Substitutions in a nanobody against the CBM2 domain of alpha-L-arabinofuranosidase C

The starting design is a 119-residue nanobody (VHH), modelled against a site made mostly of strands on the CBM2 domain of Cellvibrio japonicus alpha-L-arabinofuranosidase C.

Target sequence: ACTYTIDSEWSTGFTANITLKNDTGAAINNWNVNWQYSSNRMTSGWNANFSGTNPYNATNMSWNGSIAPGQSISFGLQGEKNGSTAERPTVTGAACNSA

Starting design: QLQLQESGPGLVKPSETLSLTCTVSGGSVTDRDYIWGWIRQPPGKGLEWIGHINYVGYTHYEPSLENRVTISVDTSKNQFSLKLSSVTAADTAVYYCARNGFYPESNHRGQGTLVTVSS

This is the structural model for those sequences.
Amino acid sequence: ACTYTIDSEWSTGFTANITLKNDTGAAINNWNVNWQYSSNRMTSGWNANFSGTNPYNATNMSWNGSIAPGQSISFGLQGEKNGSTAERPTVTGAACNSA
Amino acid sequence: QLQLQESGPGLVKPSETLSLTCTVSGGSVTDRDYIWGWIRQPPGKGLEWIGHINYVGYTHYEPSLENRVTISVDTSKNQFSLKLSSVTAADTAVYYCARNGFYPESNHRGQGTLVTVSS
């Protein structure tokens, strides 16, 4: 299961945390997830390799790509509201599917 | 041209507080496109993320260090800092300050400074 949580918010920007929980009975090795904003824009991030220009993509680092059954990893990002509210997009990818 | 320079004591006694400062030139700690952080590399081990601070002062820390770490920014001096309390020999490492953006090529780190925790 994948969750998108807003950690901090100010007038023009926000930080958010994306948590990948392995709800399956098998280890996940190497994850790849995506999300898309209506208006918000990413500016920076941590604990993942980021790409894309909306939709955005994140892949694991060398040290956080394995998620044992029942365990979670997380990574984070900073973005701009771009004149809107801080969004809570759906995070998609194979690692987001529940057993 | 962006430069990041670590400064602070290279030797810290166990149980005391490790304190480092990163001086930024050729860029600004108030730049809304970046976060400013600390990483370290213990002898013979890989890089470990410690935490970071953004242009409005929000921080994120590695959970295992969270109760001992403070990162702060001084916009008037264009600097950000690390305080790591209650150090042990396990905290001996080369400490790097860093700027992180969205793409990996936007990332930059300083030369690093060795901090040894020793009686």
């Amino acid at each position: 299961a994948c969750t998108y949580t807003i950690d901090s918010e100010w007038s023009t920007g926000f930080t958010a945390n994306i948590t990948l929980k392995n709800d399956t009975g098998a280890a996940i090795n190497n994850w790849n997830v995506n999300w898309q904003y209506s208006s918000n824009r990413m500016t920076s991030g941590w604990n993942a390799n980021f790409s894309g220009t909306n939709p955005y993509n994140a892949t694991n680092m060398s040290w956080n790509g394995s998620i044992a059954p029942g365990q979670s990893i997380s990574f984070g990002l900073q973005g701009e509201k771009n004149g809107s509210t801080a969004e809570r997009p759906t995070v998609t990818g194979a690692a987001c599917n529940s057993a | 041209q962006l430069q990041l320079q670590e400064s602070g004591p290279g030797l810290v006694k166990p149980s005391e507080t490790l304190s480092l400062t990163c001086t930024v030139s050729g860029g600004s700690v108030t730049d809304r496109d970046y976060i400013w952080g600390w990483i370290r590399q213990p002898p013979g081990k890989g890089l470990e993320w410690i935490g970071h601070i953004n242009y409005v002062g929000y921080t994120h820390y590695e959970p295992s260090l969270e109760n001992r770490v403070t990162i702060s920014v001084d916009t008037s001096k264009n600097q950000f800092s690390l305080k790591l309390s209650s150090v042990t020999a396990a905290d001996t490492a080369v400490y790097y300050c860093a700027r992180n953006g969205f793409y990996p090529e936007s990332n930059h780190r300083g030369q690093g400074t060795l901090v040894t925790v020793s009686s």

Numbering runs sequentially along each chain and follows no antibody scheme. Binder residues I35, W49, H52 and H60 gather around target W46, while binder Y55, V56 and Y58 lie against target W10. Binder N54 hydrogen-bonds to target Q78. In CDR1, R32 and D33 form salt bridges with target E80 and R41, respectively. In CDR3, F102 rests on target M42, F50, S51 and Y56. All structures and outcomes here are computed predictions, untested by experiment.

1. Problem: Is any binding penalty predicted from F102Y in CDR3? Solution: None, and no bonus either. Tyrosine keeps the phenylalanine's packing and its backbone hydrogen bond with target T43. It also packs against target T43 and G52 and hydrogen-bonds to the backbone of S51 and G52. These additions bring no clear gain, perhaps because the hydroxyl must give up water to make its bonds. The starting design remains the running best.

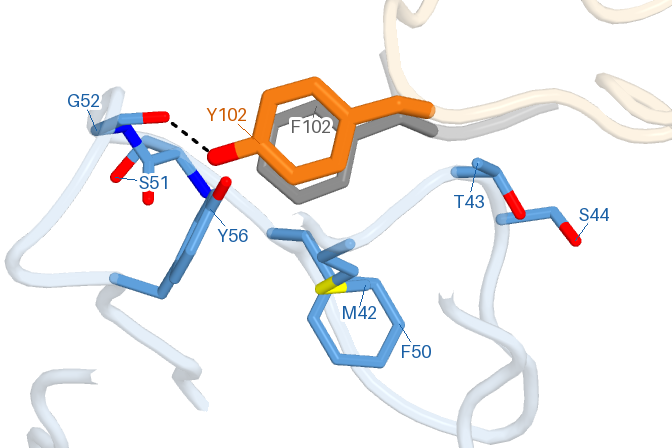
F102Y near target M42, T43, F50, S51, G52 and Y56, with the old side chain gray, the new one orange and target residues blue. The close-ups each come from a single predicted structure, whose polar contacts are dashed; some don't hold up in repeat predictions, and the text doesn't count them.

2. Problem: What is the expected binding outcome of F102Y together with Y103L in CDR3? Solution: Probably improved binding. Y102 occupies much the same patch as F102, trading packing on target S51 for T43 and S44 and bonding to the backbone of G52. Binder residue 103 only grazes the target, at G52 and T53 before and at F50 and S51 after. Binder D33, I35 and N100 gain contacts with target S44, while binder H60 loses its hydrogen bond to target T15. Since F102Y alone is neutral, the leucine seems to matter, alone or with the tyrosine, possibly by letting the loop settle differently. Both substitutions are carried forward.

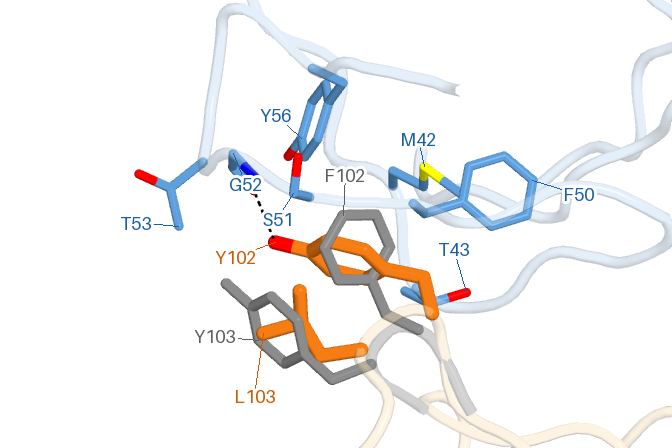
F102Y and Y103L with target M42, T43, F50, S51, G52, T53 and Y56.

3. Problem: If we introduce N100Q in CDR3, should we expect the binder to improve? Solution: No, expect no meaningful change. The longer amide keeps the backbone hydrogen bond to target S44 and finds no new partner, while binder H60 loses its packing against target T15. Either amide appears adequate here, and the running best keeps N100.

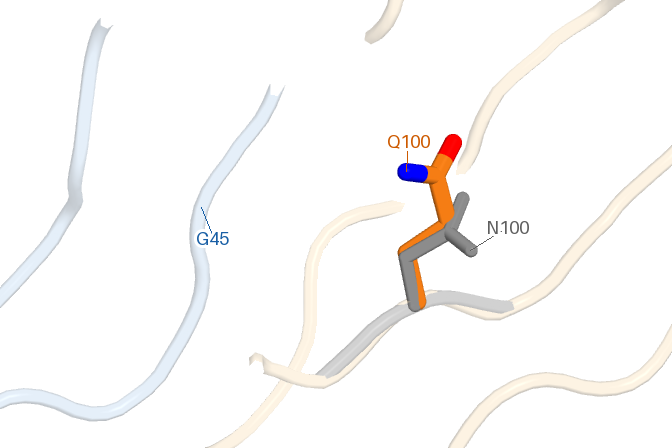
N100Q beside target G45.

4. Problem: Does Y58S in CDR2 hurt predicted binding? Solution: No, it is essentially unchanged. The tyrosine lies against target S8 and W10, whereas the small serine only hydrogen-bonds to S8. Elsewhere, binder N54 gains packing with target Q78, and binder Y55 a hydrogen bond to target E80. The ring seems dispensable, perhaps because these contacts compensate, but the variant is not kept.

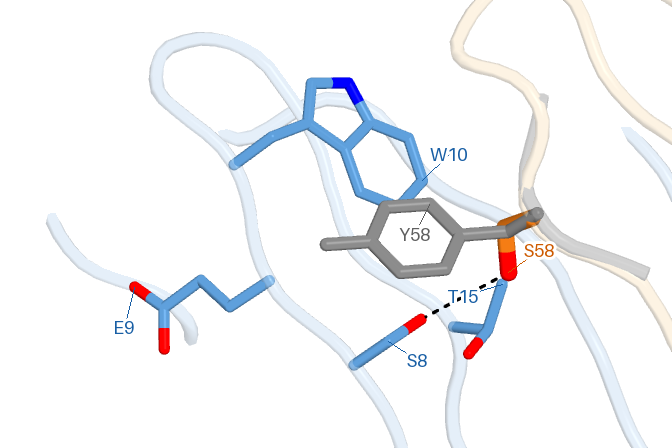
Y58S with target S8, E9, W10 and T15.

5. Problem: Is the H52L variant, in CDR2, predicted to bind better, worse or the same as the running best? Solution: Slightly better. Both side chains lie against target W46, and a nonpolar leucine may suit the indole ring marginally better than a polar histidine. Neighbors shift too: binder I35 reaches target Q78, and binder Y58 moves from target W10 to T15. The source of so small a gain is therefore uncertain. L52 joins the running best.

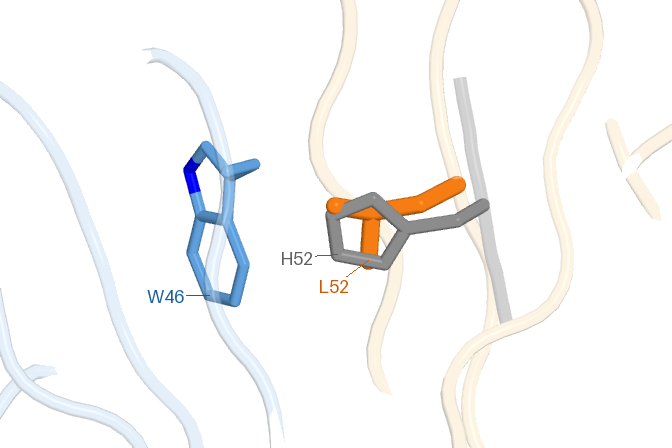
H52L beside target W46.

6. Problem: Is any binding penalty predicted from R32D in CDR1 with Y58N in CDR2? Solution: Yes, a large one. Beforehand, binder R32 has a salt bridge with target E80 and a backbone hydrogen bond to Q78, and binder Y58 lies against target S8 and T15. The variant cannot be placed reliably on the target, so its contacts are unknown. An aspartate facing target E80 could turn attraction into repulsion, but neither substitution is tried alone. Both are discarded.

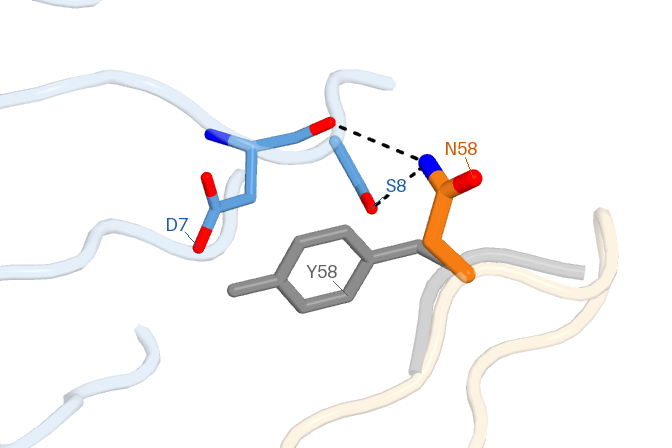
Y58N near target D7 and S8, with the old binder laid onto the new pose.

7. Problem: What is the expected binding outcome of D33E in CDR1? Solution: Probably a slight improvement. Glutamate preserves the salt bridge with target R41 and the backbone hydrogen bond to S44, although it comes close to the like charge of target E80. Its extra methylene may allow better salt-bridge geometry, but the contacts alone do not explain the gain. E33 is carried forward.

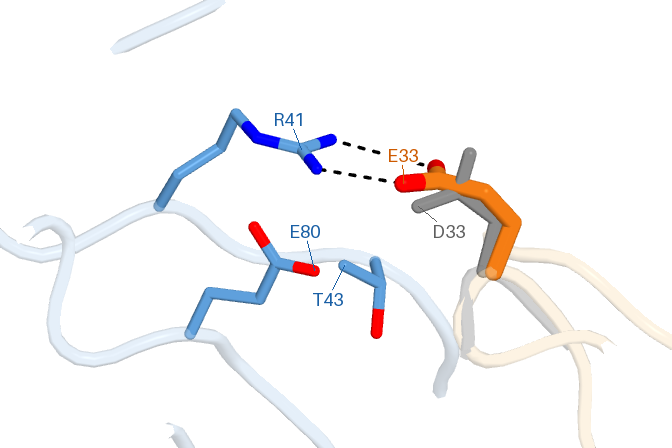
D33E with target R41, T43 and E80.

8. Problem: If we introduce N100Q now that L52 and E33 are in place, should we expect the binder to improve? Solution: No, expect about the same result. Glutamine retains the bond to target S44 and adds one to the backbone of G45. Binder R32 and Y34 also gain hydrogen bonds, to target T12 and Q78 respectively. As with F102Y alone, extra hydrogen bonds need not make a better design. N100 stays.

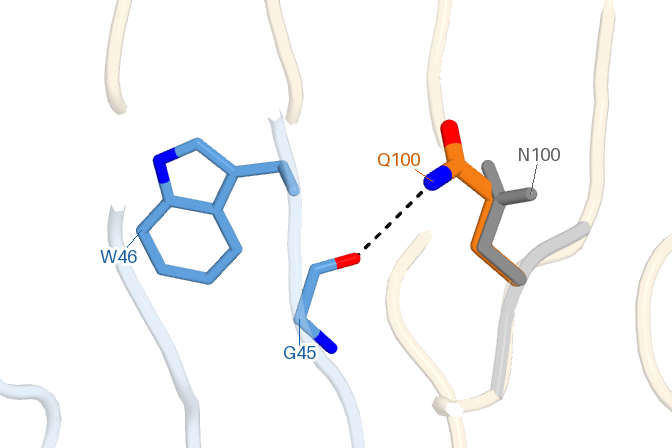
N100Q with target G45 and W46.

9. Problem: Does E33D in CDR1, combined with N107S in CDR3, hurt predicted binding? Solution: Yes, it does. Aspartate keeps the glutamate's links to target R41 and S44 and remains near E80. Binder residue 107 has no lasting contact with the target in either form. Binder Y55 loses its packing against target Q78, though binder Y34 and I35 gain backbone hydrogen bonds. The decline agrees with a mild preference for glutamate, but the contacts do not settle the cause, and N107S may contribute indirectly. The running best is unchanged.

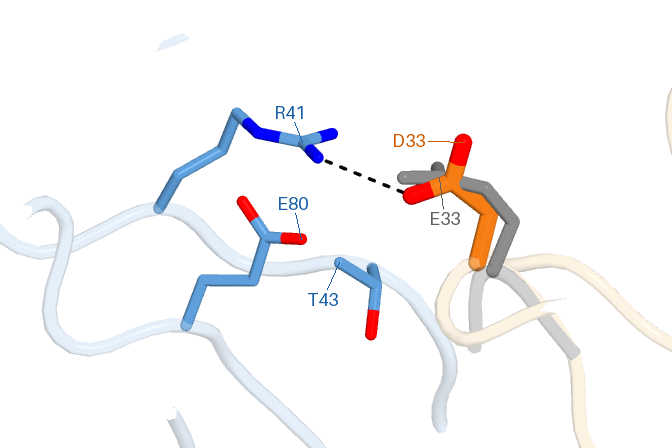
E33D with target R41, T43 and E80.

10. Problem: Is the variant with E33Q in CDR1 and V56M in CDR2 predicted to bind better, worse or the same as the running best? Solution: Worse. Neutral glutamine gives up the salt bridge with target R41 and the bond to S44, and merely brushes T43, S44 and Q78. Binder I35 also loses its packing against target S44 and Q78. Methionine lies against target W10, as valine does. The lost charge pair is the likelier cause, although the two substitutions are not separated. Neither is kept.

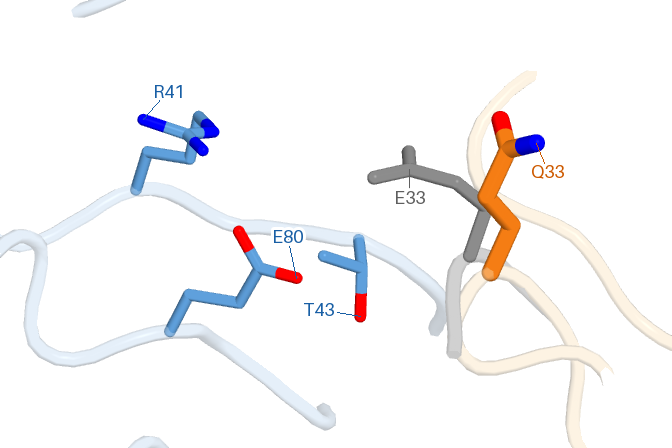
E33Q with target R41, T43 and E80.

11. Problem: Is any binding penalty predicted from N54F in CDR2? Solution: Yes, a severe one. Asparagine hydrogen-bonds to target Q78, which a phenyl ring cannot do. The ring instead presses against target T15, W46 and Q78, while binder Y58 loses contact with target T15 and W46, and binder E33 loses its bond to target S44. The added bulk probably disturbs its neighbors as well as removing a useful polar link. The running best keeps N54.

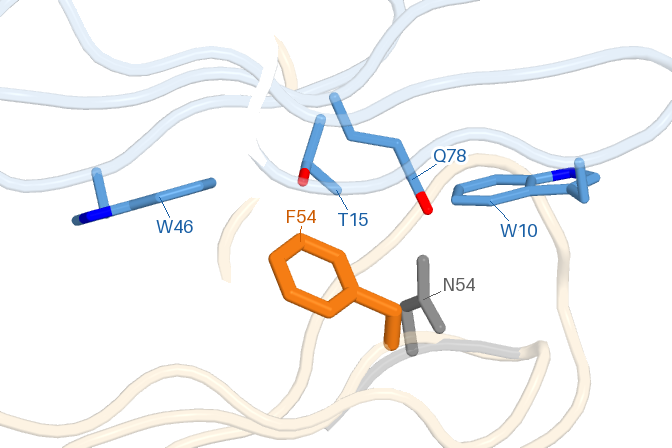
N54F among target W10, T15, W46 and Q78.

12. Problem: What is the expected binding outcome of R32S in CDR1 with Y58H in CDR2? Solution: Probably unchanged binding. Serine loses the salt bridge with target E80 but keeps the backbone hydrogen bond to Q78. Histidine exchanges the tyrosine's contacts with target D7, T15 and W46 for packing on W10 and a hydrogen bond to S8, while binder H60 picks up target D7 and T15. The salt bridge thus appears dispensable in this pairing, which suggests that its loss alone does not explain variant 6. The running best stands.

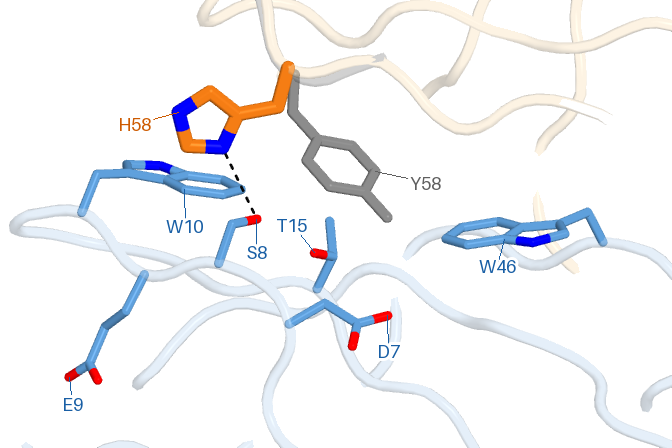
Y58H with target D7, S8, E9, W10, T15 and W46.

13. Problem: If we introduce N54Y in CDR2, should we expect the binder to improve? Solution: No, expect a steep decline. The amide that bonds to target Q78 is removed, and the modelled complex is too uncertain for new contacts to be read. Taken with N54F, this suggests that a large ring fits poorly here even when it carries a hydroxyl. The variant is dropped.

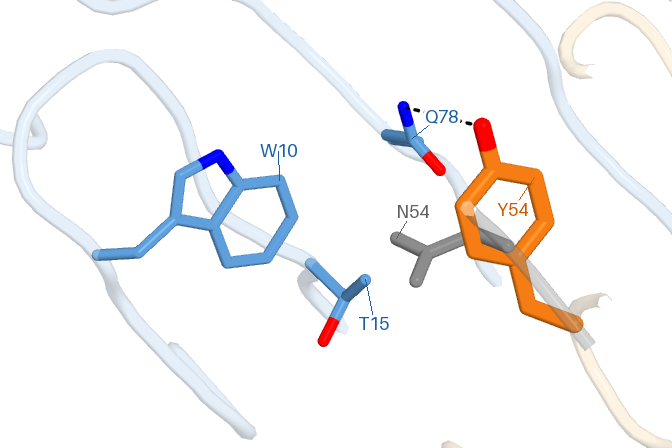
N54Y with target W10, T15 and Q78.

14. Problem: Does L52H, restoring the original CDR2 residue, hurt predicted binding? Solution: No, it is essentially unchanged. Histidine lies against target W46 as leucine does. Binder I35 and Y55 lose packing with target Q78, while binder Y58 shifts from target T15 to W10 and binder H60 meets target T15. Read alongside variant 5, this implies that any preference for leucine is small or depends on its surroundings. L52 stays.

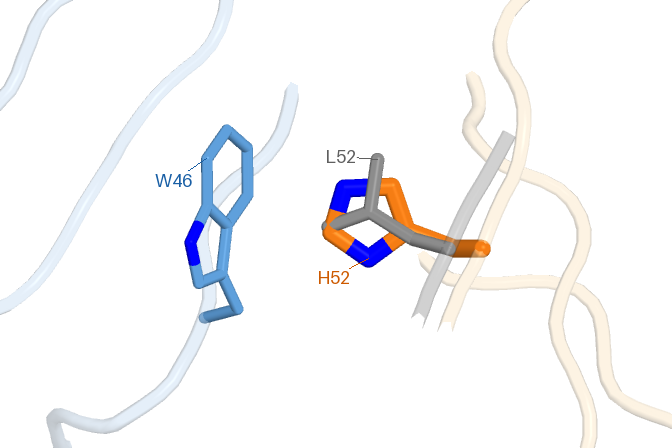
L52H beside target W46.

The overall best is variant 7, which carries D33E, H52L, F102Y and Y103L. It is predicted to be far better than the starting design, and its interface is modelled with confidence.

Final design: QLQLQESGPGLVKPSETLSLTCTVSGGSVTDREYIWGWIRQPPGKGLEWIGLINYVGYTHYEPSLENRVTISVDTSKNQFSLKLSSVTAADTAVYYCARNGYLPESNHRGQGTLVTVSS

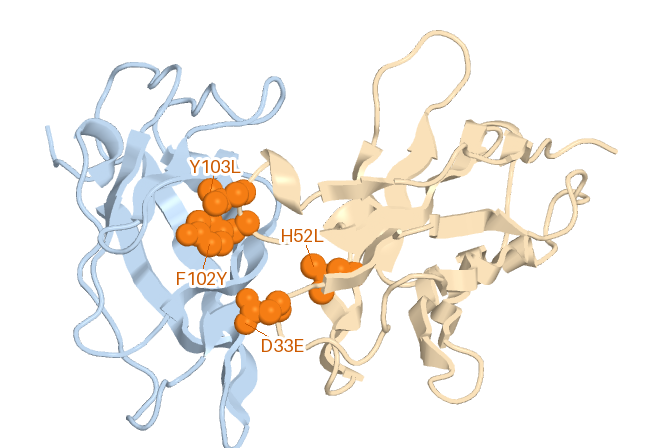
The whole final complex, with the target pale blue, the binder pale orange and the side chains that differ from the start as orange spheres.

The predictions favor a binder that covers the target's W46 and W10 with nonpolar and aromatic side chains: binder I35, W49, L52, Y58 and H60 on the first, and Y55 and V56 on the second. In CDR3 they favor an aromatic residue at 102, lying on target M42, F50 and Y56 with its backbone bonded to T43, and tyrosine there does best with leucine at 103. Binder position 33 appears to want an acid facing target R41, with glutamate slightly ahead, and position 54 a compact hydrogen-bonding side chain, such as asparagine, facing target Q78.

Other binder positions look more tolerant: 52 accepts leucine or histidine, 100 accepts either amide, and 58 accepts serine, or histidine when paired with S32. The predictions argue most clearly against aromatic rings at 54. On the less direct evidence of paired substitutions, they also disfavor removing the charge at 33 or placing an acid at 32, opposite target E80.